# Fitting a three-helix minibinder to an anti-sigma factor antagonist

## The starting design and how it sits

The target is an anti-sigma factor antagonist from an Omnitrophica bacterium, possibly one domain of a longer protein. Proteins of this family help bacteria control transcription by binding anti-sigma factors. Structures and binding outcomes here are all computed from models of the two chains together; none is measured.

Target sequence: MWKKFELDTTSIKAGETPIQKVRISGYLDSSTFPQLQEHLNNLMKQGNLHYLLDLEDLDYISSAGLGVLMGILREVREKDGDLKIVNMSEKIERVFYLLGFSRLMKVYASEEEALESFQNPEKSEEEQPEDRF

Starting binder, 78 residues: DEERRELEELYEEFEPNLNKLIRMIADGESDETLEEEAREILRVMARIKEVGDFDDEEDEMFAFYNFFVKRVLEALLQ

The binder lays helices 1 and 3 against the target, with helix 2 mostly behind. On helix 1, binder Asn19 hydrogen-bonds to target Ser63 through both its side chain and its backbone, while binder Ile22 and Ile25 cover target Val95 and its neighbors. On helix 3, binder Tyr65 also reaches target Ser63, binder Phe68 sits among target Leu99, Phe101 and Leu104, and binder Glu60 forms a salt bridge with target Arg74. Binder Val72 pairs backbone to backbone with target Leu98.

Each variant below changes the working design, meaning the best design so far. Before reading on from each substitution, try to guess its effect.

## Helices 2 and 3 near Leu98 and Arg74

The first variant is D59K + R71Y, both on helix 3. Binder Asp59 has no lasting contact with the target. Binder Arg71 lies against target Arg103, another positive charge.

The pair is predicted to be beneficial and joins the working design. Tyr71 now touches target Leu98, Leu99, Gly100 and Arg103, while Lys59 still contacts nothing. Removing a like charge beside Arg103 may help, though the two substitutions are not separated.

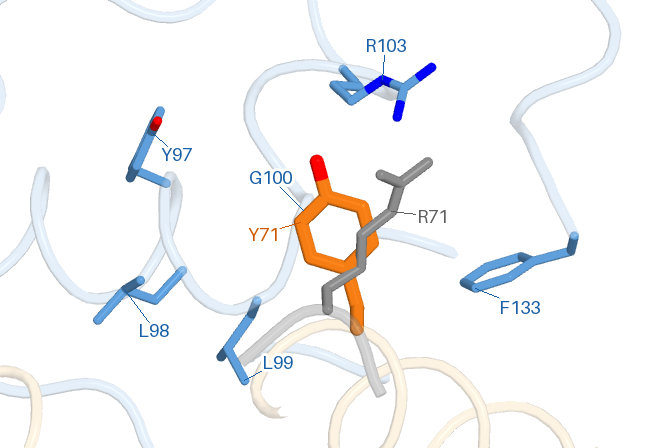
R71Y on the binder, with the old side chain in gray, the new one in orange and target residues, including Leu98, Gly100 and Arg103, in blue. Throughout, dashed lines are the polar contacts of just the one model drawn; some don't hold up in repeat predictions, and the text doesn't count them.

Next comes L34N, alone, on helix 2. Binder Leu34 makes only marginal contact with target Leu98.

This variant is predicted to be strongly deleterious, and the working design keeps Leu34. The model no longer settles on a dependable arrangement, so there are no new contacts to interpret. So slight a contact does not explain so large a loss; perhaps a polar side chain here disturbs the binder's own packing.

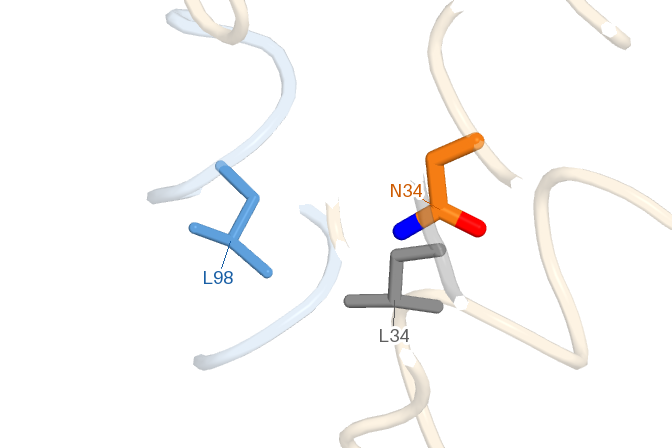
L34N on the binder, near target Leu98.

The third variant, E60R, reverses a charge on helix 3. Binder Glu60 holds a salt bridge with target Arg74.

By the model, the variant is more likely to bind, and Arg60 is carried forward. It lies along target Arg74 despite the matching charge, and binder Met61 gains contact with target Gly67. Simple charge pairing would suggest the opposite result, and the contacts do not explain it.

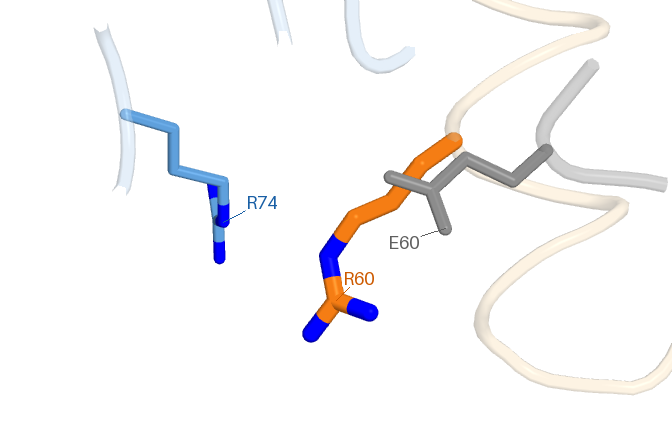
E60R on the binder, beside target Arg74.

Y71S + A75K returns to the end of helix 3. Binder Tyr71 covers target Leu98, Leu99, Gly100 and Arg103; binder Ala75 only grazes target Leu98.

The variant comes out ahead in the prediction, and both substitutions are kept. The side chain of Ser71 hydrogen-bonds to the backbone of target Leu98 and Gly100 and still touches Leu99. Lys75 lies over target Tyr97 and Leu98, though near the like charge of Arg103. Binder Val72 regains its backbone pairing with Leu98, and binder Ile22 adds contacts with target Tyr60 and Leu99, while Met61 loses Gly67. A small polar residue at 71 may leave room for its longer neighbor, but the pair cannot be divided.

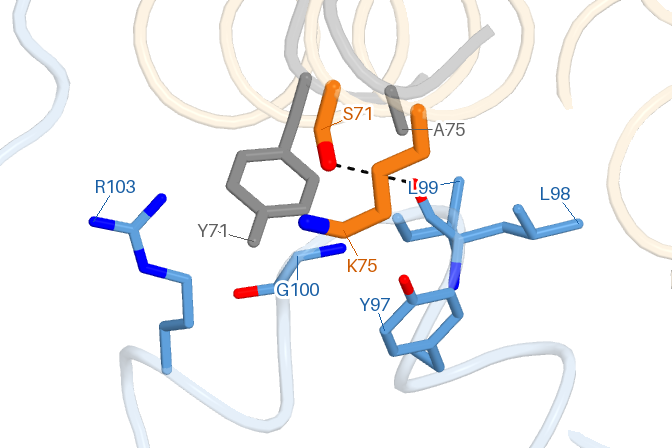
Y71S and A75K on the binder, around target Tyr97, Leu98, Gly100 and Arg103.

## Asn19 at Ser63, and Val72 at Leu98

N19M + K49L combines helix 1 with helix 2. Binder Asn19 hydrogen-bonds to both the side chain and the backbone of target Ser63; binder Lys49 rests against target Phe133.

The pair is predicted to be strongly deleterious and is set aside. No trustworthy placement remains from which to read new contacts. Methionine cannot replace asparagine's side-chain hydrogen bonds, a likely part of the loss, but K49L may contribute too.

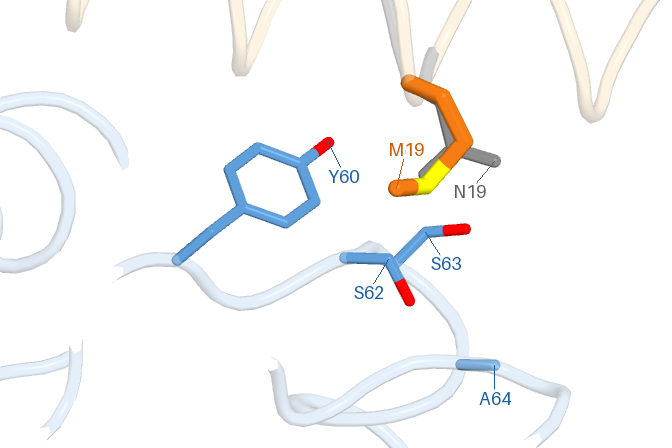
N19M on the binder, laid onto the earlier design's pose beside target Ser62 and Ser63.

N19H + V72L tests the same asparagine with a different partner. Asn19 still holds target Ser63, and binder Val72 touches target Leu98 and Leu99 while pairing with the Leu98 backbone.

This variant falls far behind in the prediction, so Asn19 and Val72 stay. Again the modeled complex is too uncertain to yield contacts. Histidine is polar but differs in size and shape from asparagine, and may not reproduce its bonds. The role of V72L remains unresolved.

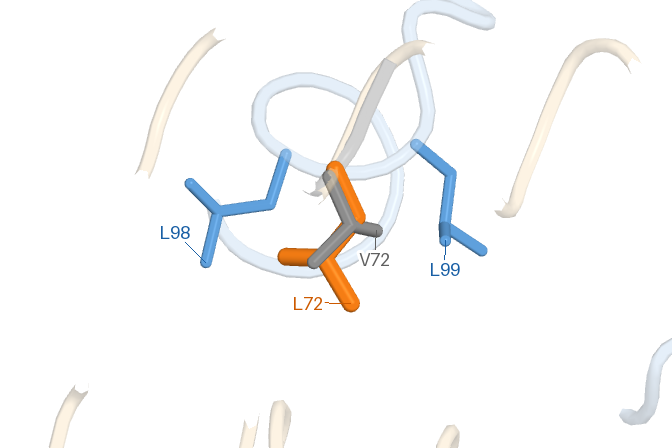
V72L on the binder, facing target Leu98 and Leu99.

## The tail around Phe133

F54M + A63M moves to the target's C-terminal tail. Binder Phe54, in a loop, contacts target Phe133. Binder Ala63, on helix 3, comes only slightly near target Pro129, Asp131 and Phe133.

The pair is predicted to be neutral, so it is not adopted. Neither methionine keeps a lasting contact. Binder Lys49 and Phe62 also lose Phe133, and binder Phe67 loses Pro129. The inference is that this part of the tail can loosen without much predicted cost.

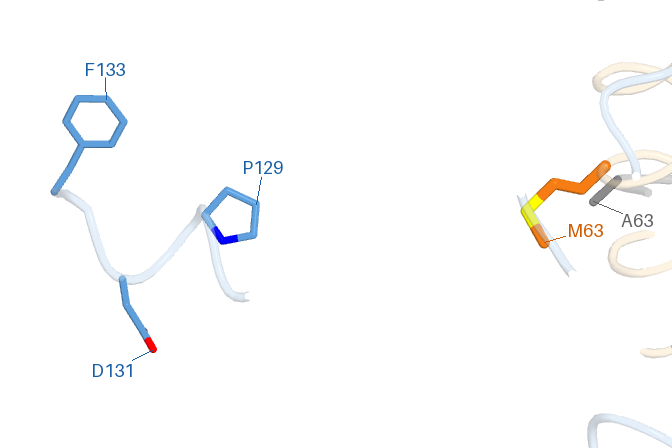
A63M on the binder, near target Pro129, Asp131 and Phe133.

A63D tests position 63 by itself, replacing the same small alanine with a negative charge.

It too makes little predicted difference, and Ala63 remains. Asp63 has no lasting target contact, and binder Lys49, Phe54 and Phe62 all lose target Phe133. As with methionine, lost tail contacts bring no clear penalty, which suggests they contribute modestly.

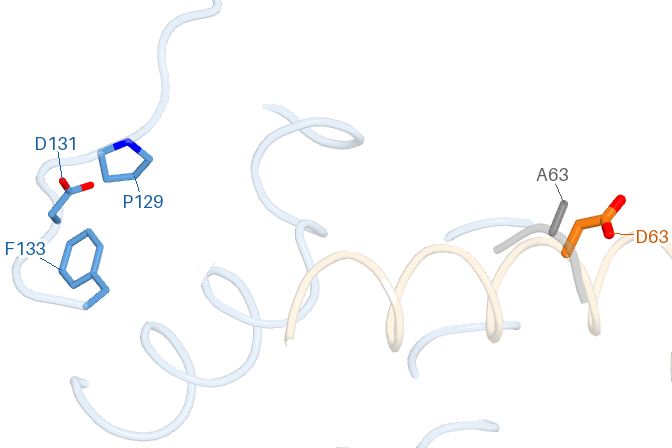
A63D on the binder, near target Pro129, Asp131 and Phe133.

F54L + D55T + F62M + F67W reshapes this region more broadly. Binder Phe54 and Phe62 touch target Phe133, binder Phe67 touches target Gly100, Leu104 and Pro129, and binder Asp55 touches nothing steadily.

The group is predicted to be beneficial, and all four substitutions enter the working design. Leu54 and Met62 keep Phe133, binder Asn66 joins them there, and Thr55 remains free. Trp67 keeps its predecessor's contacts and adds target Arg103; binder Ile22 gives up Tyr60 and Leu99. Tryptophan's larger aromatic surface may help, but no variant isolates it from the other three.

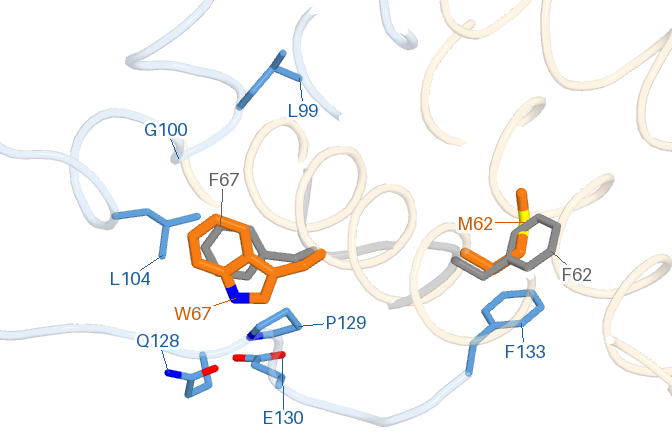
F67W and F62M on the binder, near target Gly100, Leu104, Pro129 and Phe133.

## Helix 1 and the facing side of helix 3

L18F + F64L + V72M exchanges nonpolar side chains. Binder Leu18 touches target Ser63, binder Phe64 touches target Met70 and Pro129, and binder Val72 covers target Leu98 and Leu99 beside its backbone pairing.

By the model this variant is more likely to bind, and the three substitutions are carried forward. Phe18, Leu64 and Met72 retain their predecessors' contacts. Elsewhere, binder Asp27 gains a salt bridge with target Lys91, binder Ala26 loses contact with that lysine, and binder Ser71 loses its bond to the Leu98 backbone and its contact with Leu99. With gains and losses mixed, the contacts do not settle the reason.

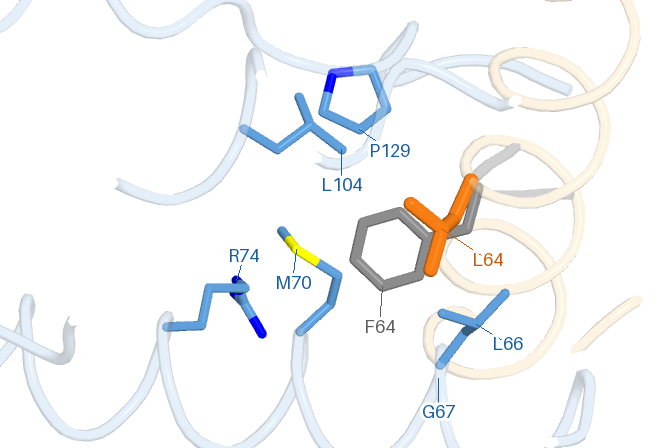
F64L on the binder, beside target Met70 and Pro129.

R23S, a single substitution on helix 1, removes a long positive side chain. Binder Arg23 makes only marginal contact with target Tyr60.

The prediction is neutral, and Arg23 stays. Ser23 touches Tyr60 just as lightly, while binder Asn19 gains contact with target Ser62. A position with so little contact before and after plausibly has little influence on binding.

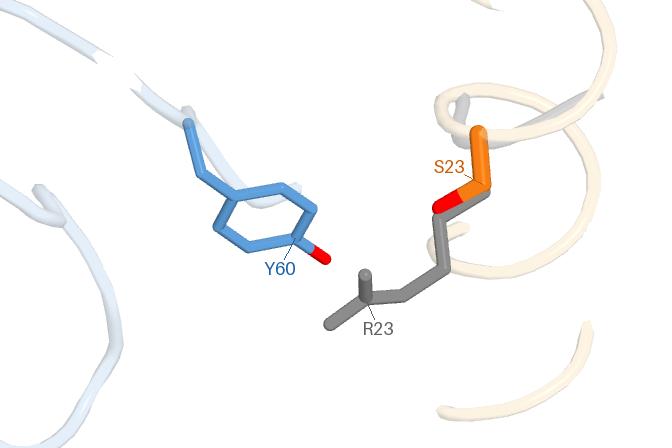
R23S on the binder, near target Tyr60.

## Tyr65 and Trp67 on helix 3

Y65N + W67I replaces two aromatic residues. The side chain of binder Tyr65 hydrogen-bonds to the backbone of target Ser63 and covers that residue. Binder Trp67 spans target Gly100, Arg103, Leu104, Glu127 and Pro129.

The variant is predicted to be strongly deleterious and is not kept. Neither new side chain holds a lasting target contact. The Asp27 salt bridge with target Lys91 disappears, and binder Met45 and Lys49 lose target Phe133. Losing both aromatic surfaces is a likely cause, though their shares are unknown.

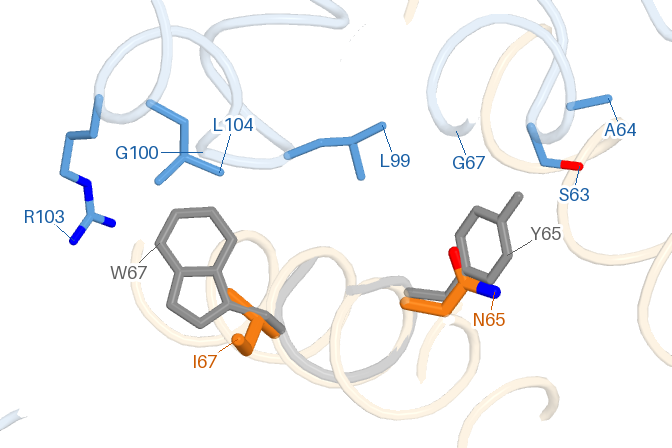
W67I and Y65N on the binder, around target Ser63, Gly100, Arg103 and Leu104.

Y65F + W67Y + E74K revisits both positions with aromatic replacements. The Tyr65 and Trp67 contacts are as before; binder Glu74 has no steady partner.

This time the prediction is neutral, and the working design is unchanged. Phe65 still covers target Ser63 without the hydrogen bond. Tyr67 keeps target Gly100, Leu104 and Pro129, loses Arg103, and hydrogen-bonds to Glu127 and the backbone of Gly100. Lys74 remains without contact, and binder Met72 loses target Leu99. Keeping a ring at both positions may preserve most of what matters.

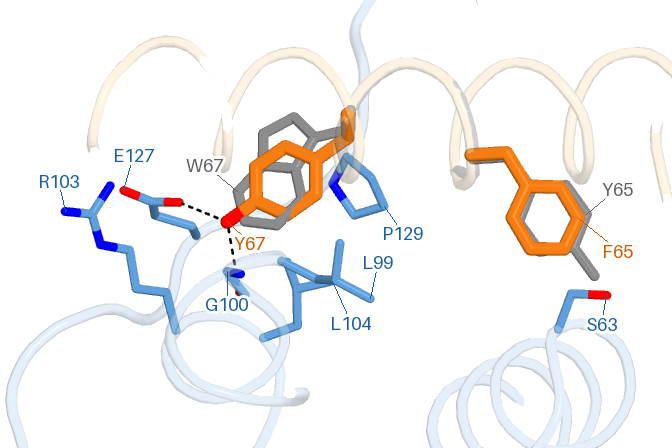
W67Y and Y65F on the binder, around target Ser63, Gly100, Glu127 and Pro129.

## The nonpolar faces of helices 1 and 3

I22H + A26P + R60E + F68D spans both helices. Binder Ile22 covers target Ser62, Ser63 and Val95; binder Ala26 hydrogen-bonds to target Arg94 through its backbone; binder Arg60 lies along target Arg74; and binder Phe68 sits among target Leu66, Leu99 and Phe101.

The group comes out far behind in the prediction and is rejected. The model finds no arrangement reliable enough to show replacement contacts. A charged aspartate among Leu66, Leu99 and Phe101 is a plausible problem, but the four effects cannot be separated.

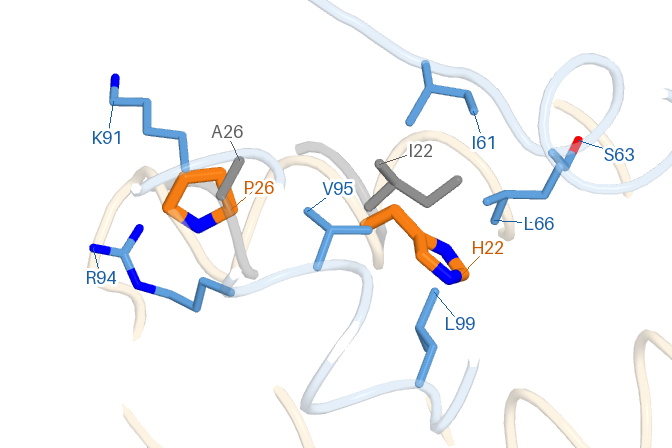
I22H and A26P on the binder, laid onto the earlier design's pose near target Ser63, Arg94 and Val95.

M45L + M72V makes two nonpolar exchanges. Binder Met45 touches target Phe133; binder Met72 covers target Leu98 and Leu99 and pairs with the Leu98 backbone.

The result is predicted to be neutral, so both methionines stay. Leu45 and Val72 keep those contacts. Binder Ser71 gains hydrogen bonds to the backbone of Leu98 and Leu99 and touches Leu99, while Ile22 loses Ser63 and Asp27 loses its salt bridge with Lys91. Preserved nonpolar character at both positions fits the small effect.

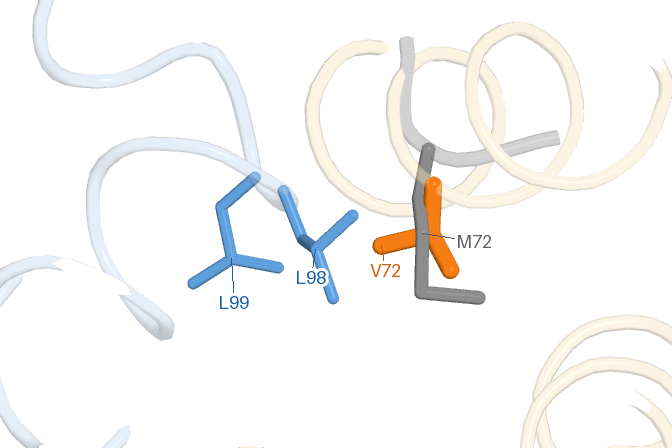
M72V on the binder, facing target Leu98 and Leu99.

I25D + W67I pairs a new charge on helix 1 with the loss of an aromatic on helix 3. Binder Ile25 covers target Arg94, Val95, Leu98 and Leu99; binder Trp67 spans Gly100, Arg103, Leu104, Glu127 and Pro129.

The variant is predicted to be strongly deleterious, leaving the working design intact. No dependable pose survives to supply new contacts. Aspartate's charge suits the largely nonpolar surroundings of Ile25 poorly, a likely contributor, but W67I arrives with it.

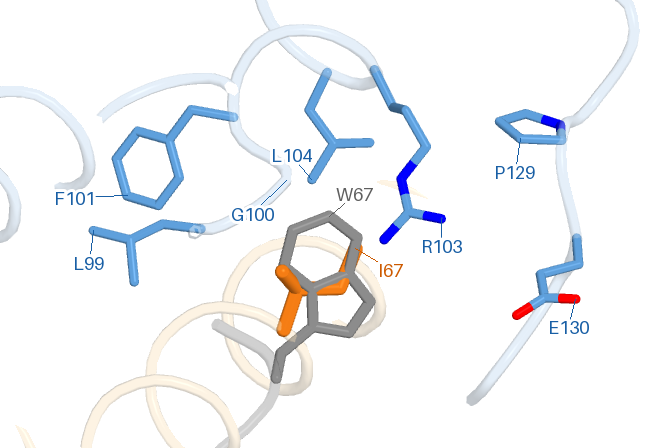
W67I on the binder, near target Gly100, Arg103, Leu104 and Pro129.

The overall best is therefore the design carrying L18F, F54L, D55T, D59K, E60R, F62M, F64L, F67W, R71S, V72M and A75K relative to the start. By the model, it is far more likely to bind than the starting design.

Final binder: DEERRELEELYEEFEPNFNKLIRMIADGESDETLEEEAREILRVMARIKEVGDLTDEEKRMMALYNWFVKSMLEKLLQ

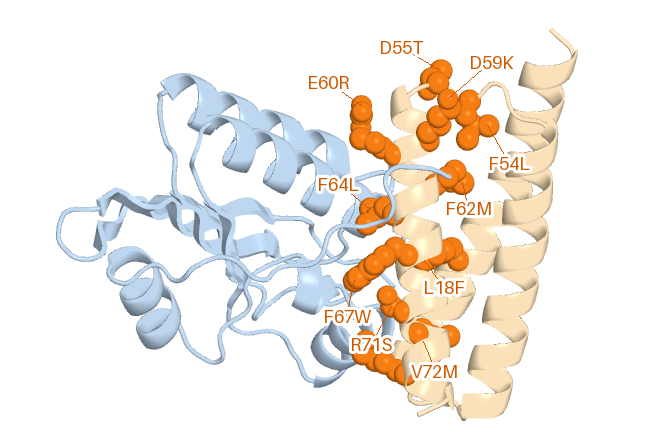
The whole final complex, with the target in pale blue, the binder in pale orange and side chains that differ from the start as orange spheres.

## What this target wants from a binder

The predictions favor keeping asparagine at binder position 19, where it bonds to target Ser63. Both replacements fare badly, though each has a partner. At position 65 an aromatic ring appears sufficient: phenylalanine is tolerated without tyrosine's hydrogen bond, in a combined variant.

Position 67 favors a broad aromatic side chain against target Gly100, Leu104 and Pro129. Tryptophan and tyrosine both appear in viable designs, while isoleucine appears in two that fail, never alone. Nonpolar residues at 22, 25 and 68 suit the surface around target Val95, Leu99 and Phe101; polar or charged replacements there are best avoided, with the caution that they too were tested only in groups.

At position 72, valine and methionine both preserve the pairing with target Leu98; leucine remains uncertain. Serine at 71 and lysine at 75 work together in the prediction. Arginine at 60 is favored on its own evidence, despite facing target Arg74, so charge matching alone is a poor guide here. Leucine at 34 deserves protection even though it hardly meets the target.

Around target Phe133, several nonpolar side chains are acceptable, and lost contacts often cost little. The predictions favor securing the Ser63 and Leu98–Leu104 regions first, then adjusting the tail.